Biochemist: The target is a DUF5405 family protein from Rouxiella: MPKSAQDEIKYAFKDCQKIAITDAYFVVLNKGSFVLAQKVINKEDGREYLSTYAVYQNLVSLLNDFVHRSVSELIYNKQKTTAKDLTAALSRLGGLCESVMDKLNKEVAQ

The starting design is a 67-residue minibinder: MSLFDFLEELIETMKDPEEREKMRRHIRLLKRIYASRRGQRVRFSARLIGPGELELFVEPVEEGEEQ

Folding the sequences together gives this model.
């Protein structure tokens, strides 16, 4: 069953404004919608693609899903950690969300 | 008590007022974003198991029962 990397791209994002959340996740502004996109690297040629994870009507819904994914990657049941490390990790996540919101506000104000 | 409520309490014990304010702002924002959708898929919590040491818990939450 022939499938190419291009067949997995759901949107053409070349002309869309993009805001990085991390080096792996982006917010793409597409025709009034917010797209949560994940960077995917083709191992054969090293090319980078943005793969659509989900589409949202507003930024907070997008950030909600991003936050839920991120917390689920940080935390597992009966995990032992320090208060310092946990607080720093989650504070960093809040800072990423704040940065995205600030960047979007500057984009809209222009 | 949610994980974020627990963290907010821990942050208030920090001695550096500038770092405390920064972490408070970030955790408060994260809590607001995390809670913005009803019907959470899982609940996270923490308990102290020693000086500055935490055990974390992940529990499934049935959608619609608490909301």
């Amino acid at each position: 069953m022939p499938k190419s990397a291009q067949d997995e791209i759901k949107y053409a994002f070349k002309d869309c404004q993009k805001i990085a959340i991390t080096d792996a996740y982006f917010v793409v502004l597409n025709k009034g919608s917010f797209v949560l996109a994940q960077k995917v690297i083709n191992k054969e040629d090293g090319r980078e693609y943005l793969s659509t994870y989900a589409v949202y009507q507003n930024l907070v819904s997008l950030l909600n899903d991003f936050v839920h994914r991120s917390v689920s990657e940080l935390i597992y049941n009966k995990q032992k950690t320090t208060a310092k490390d946990l607080t720093a990790a989650l504070s960093r996540l809040g800072g990423l969300c704040e940065s995205v919101m600030d960047k979007l506000n500057k984009e809209v104000a222009q | 008590m949610s994980l974020f409520d627990f963290l907010e309490e821990l942050i208030e014990t920090m001695k550096d007022p500038e770092e405390r304010e920064k972490m408070r702002r970030h955790i408060r924002l994260l809590k607001r974003i995390y809670a913005s959708r009803r019907g959470q898929r899982v609940r996270f919590s923490a308990r102290l198991i020693g000086p500055g040491e935490l055990e974390l818990f992940v529990e499934p939450v049935e959608e619609g029962e608490e909301q």

How does it sit?

Structural biologist: All structures and outcomes here are computed predictions, not measurements. The binder's second helix lays L29, L30 and I33 against a helical target surface that includes V67, L90 and C97. Binder R25 and R37 form salt bridges with target E98 and D65. On the binder's strands, F44 covers target V71, S72 and I75, while L54 and L56 make backbone hydrogen bonds to a target loop. Each mutant is compared with the template, the best binder so far.

Biochemist: Gain, loss or no change from F44->V?

Structural biologist: A large predicted loss. Valine keeps target I75 but gives up V71 and S72, so it is probably too short to cover that patch.

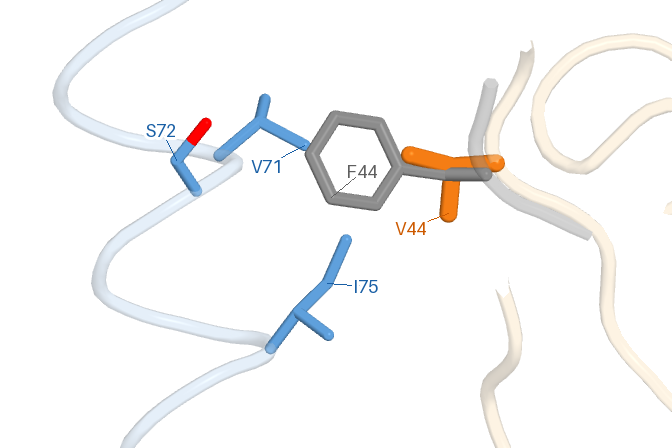
F44->V beside target V71, S72 and I75, with the old side chain gray, the new one orange and target residues blue. These views use one predicted model apiece and draw its polar contacts as dashes; the text counts only contacts that most of the models share.

Biochemist: Do R25->H, F44->Y and L54->S leave the target bound more firmly?

Structural biologist: No, far less firmly in the prediction. Binder H25 hydrogen-bonds to target E98 in place of the salt bridge, and the pose shifts. Y44 moves to target I9, T52 and V55, while S54 leaves the target loop for E8 and A12. Losing leucine may help unseat the strands.

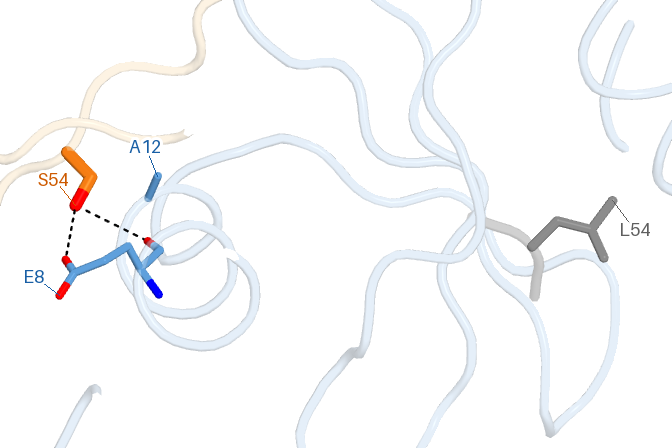
L54->S near target E8 and A12, with the old binder laid onto the new pose.

Biochemist: Does the mutant with L10->F, R25->M and F44->M enhance binding?

Structural biologist: No, predicted binding falls sharply, and no reliable pose emerges. Methionine offers neither arginine's charge for target E98 nor phenylalanine's ring for target V71, though the cause is unresolved.

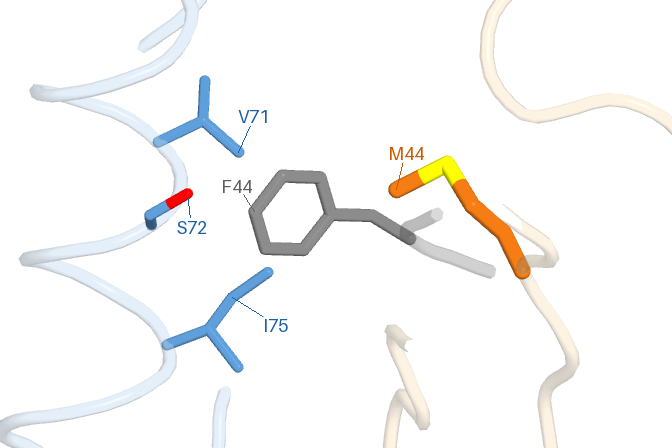
F44->M with target V71, S72 and I75.

Biochemist: Should the combination of L7->I, R25->K and I33->V be avoided?

Structural biologist: Yes, modelled binding drops steeply. Binder I7 adds target T87 to its contacts, but K25 keeps only the salt bridge to target E98, without the packing, and V33 loses target V67 and C97. Even these conservative changes may leave the helix fitting loosely.

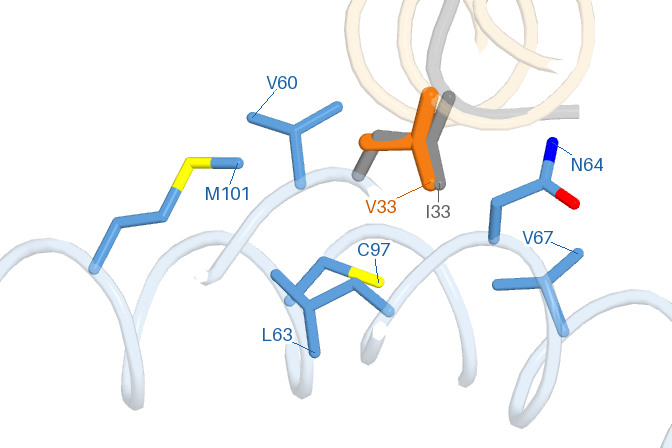
I33->V among target L63, N64, V67 and C97.

Biochemist: Any binding benefit from L3->Y, Y34->W and Q40->M?

Structural biologist: None. They are a major predicted liability. In the template, L3 touches target L90, Y34 lies against target V67 and H68, and Q40 only grazes H68. Larger rings may crowd the interface, but the mutant cannot be placed with confidence.

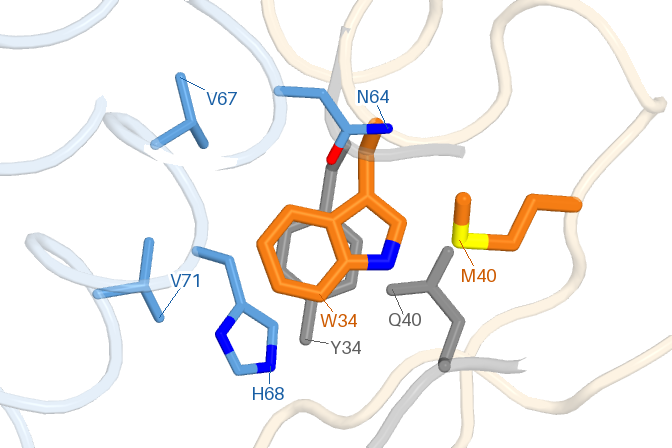
Y34->W and Q40->M with target N64, V67, H68 and V71.

Biochemist: Is M23->H a gain, a loss or neither?

Structural biologist: A predicted gain, and it becomes the template. Methionine hardly reaches the target, whereas histidine rests against target T87 and S91 and hydrogen-bonds to S91. Pairing a polar ring with that hydroxyl seems to outweigh binder I11 losing contact with target T87.

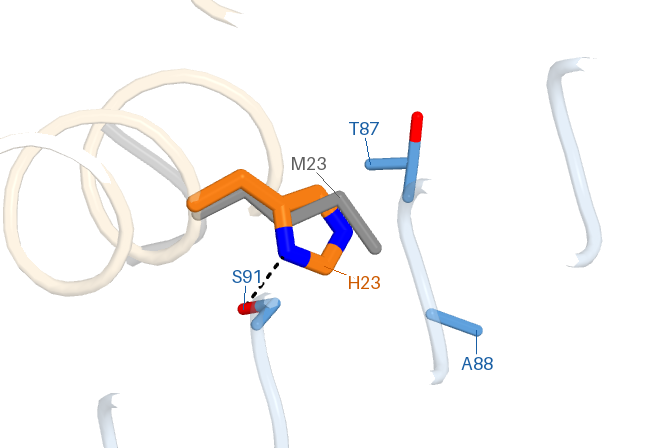
M23->H beside target T87, A88 and S91.

Biochemist: I'm curious whether Y34->K, R37->K and G52->D hold the target more firmly than this template does.

Structural biologist: Yes, more firmly, as modelled, and all three carry forward. Binder K34 keeps a backbone hydrogen bond to target N64 but loses H68. K37 retains the salt bridge to target D65 and adds packing against N64, while D52 loses glycine's backbone bond to target A83. Elsewhere, binder L3 and F4 gain target L86 and L90, respectively. The helices may seat better, but no single substitution earns the credit.

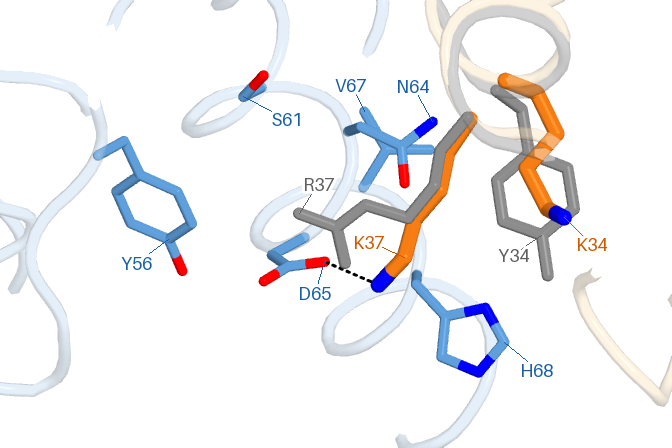
Y34->K and R37->K near target N64, D65, V67 and H68.

Biochemist: Do L7->T, Q40->E and S45->A enhance binding?

Structural biologist: Yes, predicted binding improves, making this the template. Binder T7 trades target L86 for T87 and keeps L90. E40 loses glutamine's hydrogen bond to target N64, and position 45 has no lasting contact either way. Binder D52 and L56 pick up target T82 and L74, while binder V58 leaves target I75. These mixed changes don't clearly explain the gain.

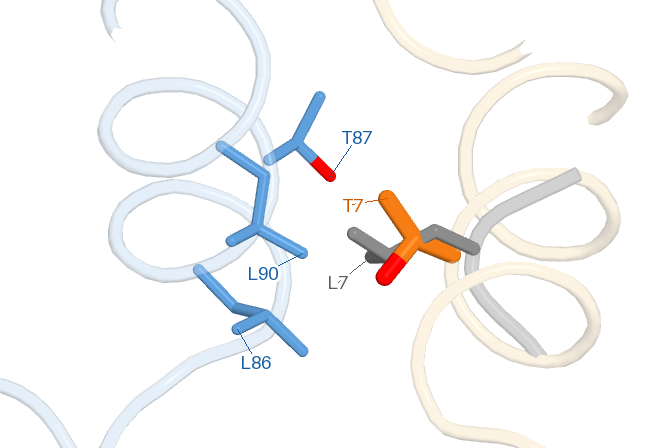
L7->T beside target L86, T87 and L90.

Biochemist: Should I steer clear of I11->N, L29->W and S36->E together?

Structural biologist: Yes, expected binding drops greatly, with no dependable pose. The template's I11 touches target T87, S36 hydrogen-bonds to target N64, and L29 fits against target C97, E98 and M101. Tryptophan may be too bulky for that last site.

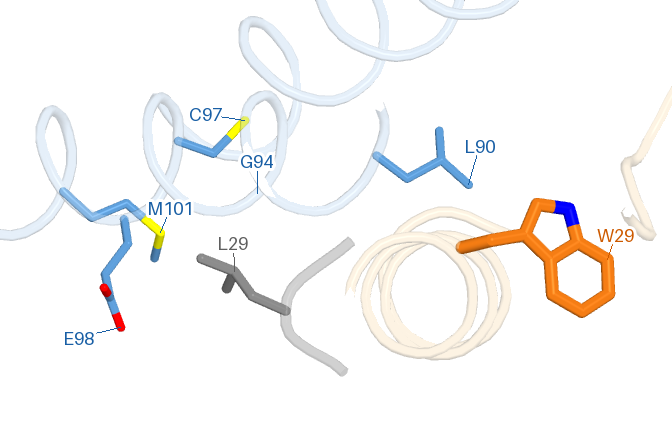
L29->W laid onto the earlier pose, near target G94, C97, E98 and M101.

Biochemist: Any benefit from F4->Y, L30->A and I33->H?

Structural biologist: None. The predicted penalty is large and the placement uncertain. Binder F4 ordinarily meets target L90, and L30 nestles among target V67, L90, L93 and G94. Alanine would probably leave a cavity there, while histidine at 33 would bring polarity against target L63 and C97.

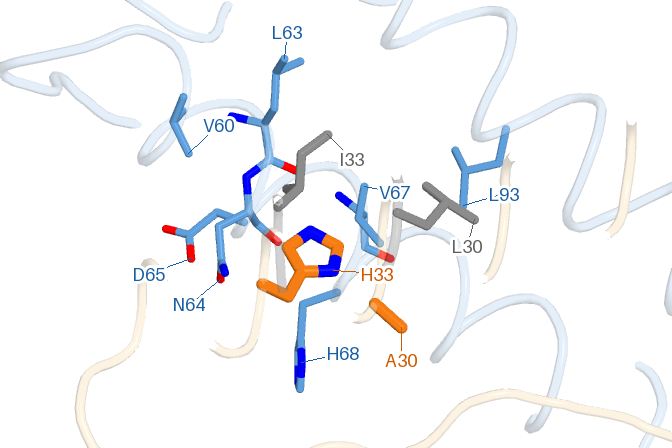
L30->A and I33->H laid onto the earlier pose, near target L63, N64, V67 and L93.

Biochemist: Gain, loss or no change from L10->V, R25->Q and L30->N?

Structural biologist: A heavy computed loss, without a trustworthy pose. Valine shortens the side chain facing target A83, glutamine cannot form the salt bridge to target E98, and asparagine probably suits the greasy site around binder L30 poorly.

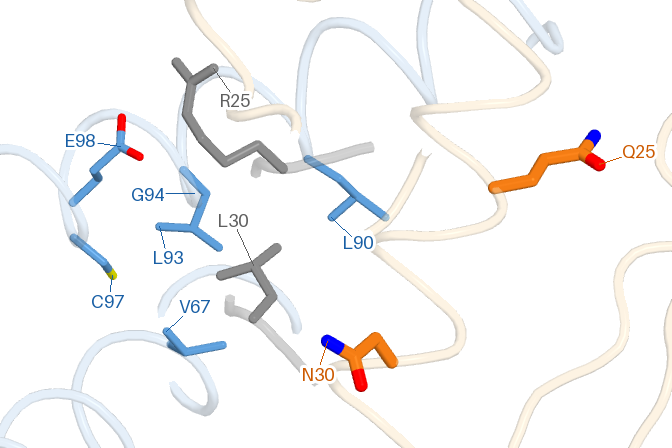
L30->N and R25->Q laid onto the earlier pose, near target V67, L90, L93 and E98.

Biochemist: Would L29->F, E55->I and L56->V give a firmer hold?

Structural biologist: No, a much weaker one is predicted, and the new contacts are uncertain. Binder E55 is marginal, but L56 spans target L74, I75, Q79, T81 and L86. Valine may underfill that site, and phenylalanine at 29 may crowd the target helix.

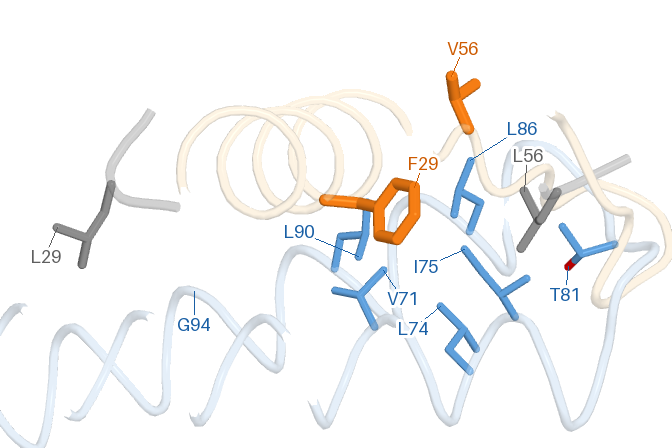
L56->V and L29->F laid onto the earlier pose, near target L74, I75, L86 and G94.

Biochemist: Does combining L10->N, I33->F and K34->L enhance binding?

Structural biologist: No, it reduces predicted binding. Binder N10 adds a hydrogen bond to target T87, and F33 reaches target V60 and M101. However, L34 lacks the hydrogen bonds that K34 makes to target N64 and H68 in this template, and binder L30 loses target G94. The new contacts apparently come at the expense of the existing fit.

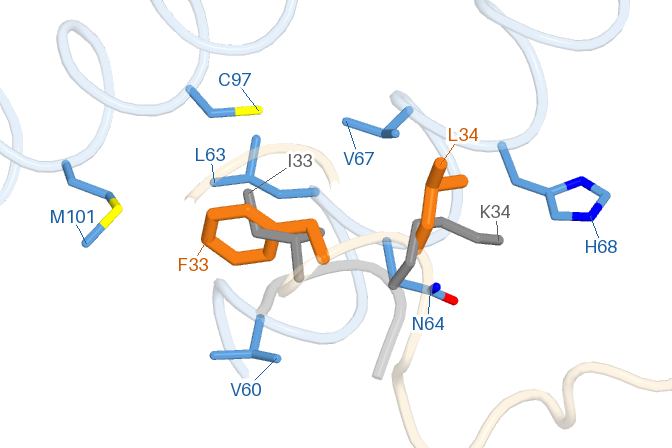
I33->F and K34->L among target V60, N64, H68 and M101.

Biochemist: Is the set L10->F, K37->R and F44->I one to avoid?

Structural biologist: Yes, modelled binding drops. Binder F10 extends from target A83 to K84 and T87, and R37 preserves lysine's contacts. I44 loses the template's packing against target H68, and binder K34 loses its hydrogen bond there, so a ring at 44 may support that region.

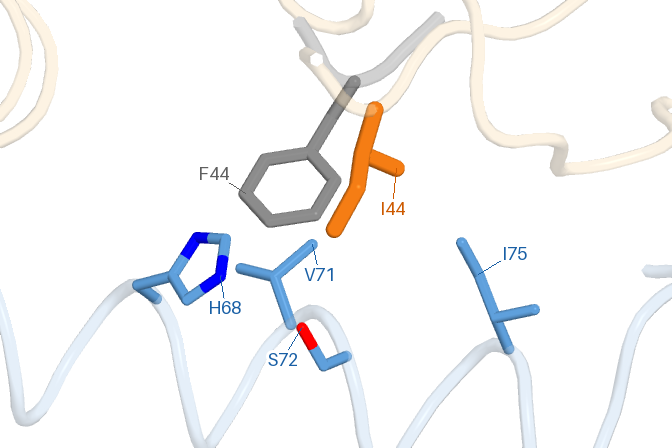
F44->I beside target H68, V71, S72 and I75.

Biochemist: Any binding benefit from R25->N, E40->Q and E53->N?

Structural biologist: None. It's a predicted liability. Binder positions 40 and 53 only brush the target before and after, whereas N25 loses both packing and the salt bridge with target E98. That is the likeliest cause, though it is not isolated.

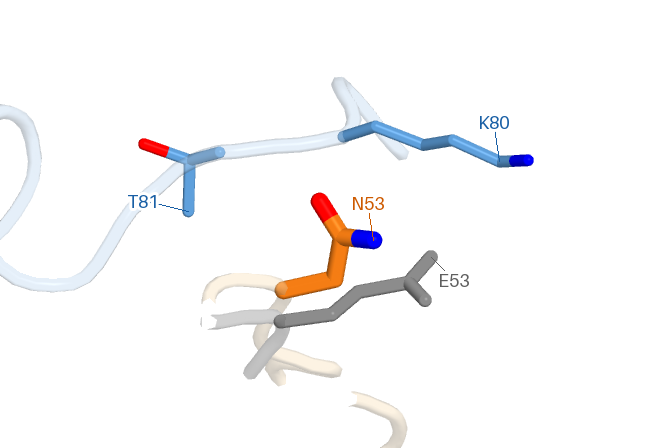
E53->N near target K80 and T81.

Biochemist: Do M14->N, K34->N and F44->Y bring a gain, a loss or no change?

Structural biologist: A predicted loss. Binder Y44 gains hydrogen bonds to target H68 and S72 but stops packing against S72. N34 gives up lysine's bonds to target N64 and H68 and its contact with V67, and N14 loses a faint touch on target T87. Tyrosine's new bonds seemingly cannot compensate.

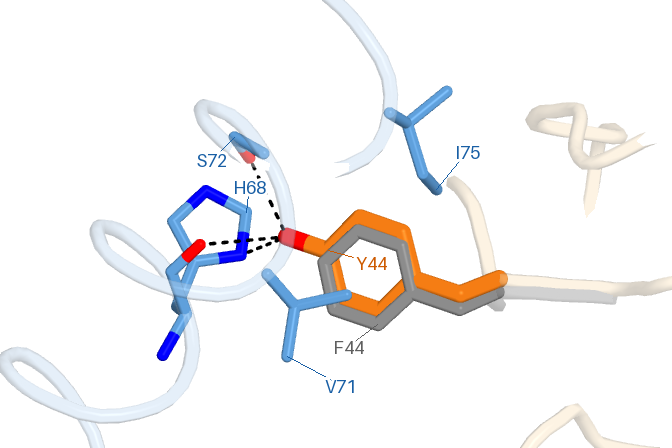
F44->Y beside target H68, V71, S72 and I75.

Biochemist: Which design is best overall?

Structural biologist: The one carrying L7->T, M23->H, Y34->K, R37->K, Q40->E, S45->A and G52->D, which is predicted to bind far better than the start: MSLFDFTEELIETMKDPEEREKHRRHIRLLKRIKASKRGERVRFAARLIGPDELELFVEPVEEGEEQ

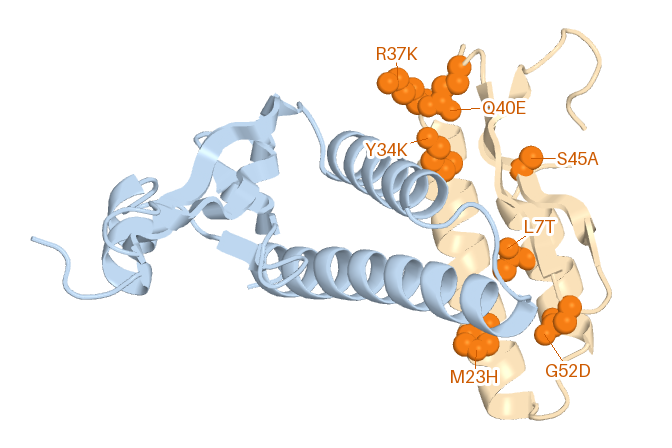
The final complex, with the target pale blue, the binder pale orange and side chains that differ from the start as orange spheres.

Biochemist: What does this target want from a binder?

Structural biologist: The predictions favor closely fitting aliphatic side chains at binder L29, L30 and I33, phenylalanine at 44, and leucines at 54 and 56, whose backbones pair with the target loop. Around that core, they favor histidines at 23 and 26 for target S91, arginine at 25 for target E98, lysine at 34 for target N64 and H68, and a positive charge at 37 for target D65.

They disfavor shrinking the core side chains, enlarging them or making them polar, even when new contacts appear. Only F44->V and M23->H are assessed alone, so the other preferences are inferred from contacts and combined substitutions.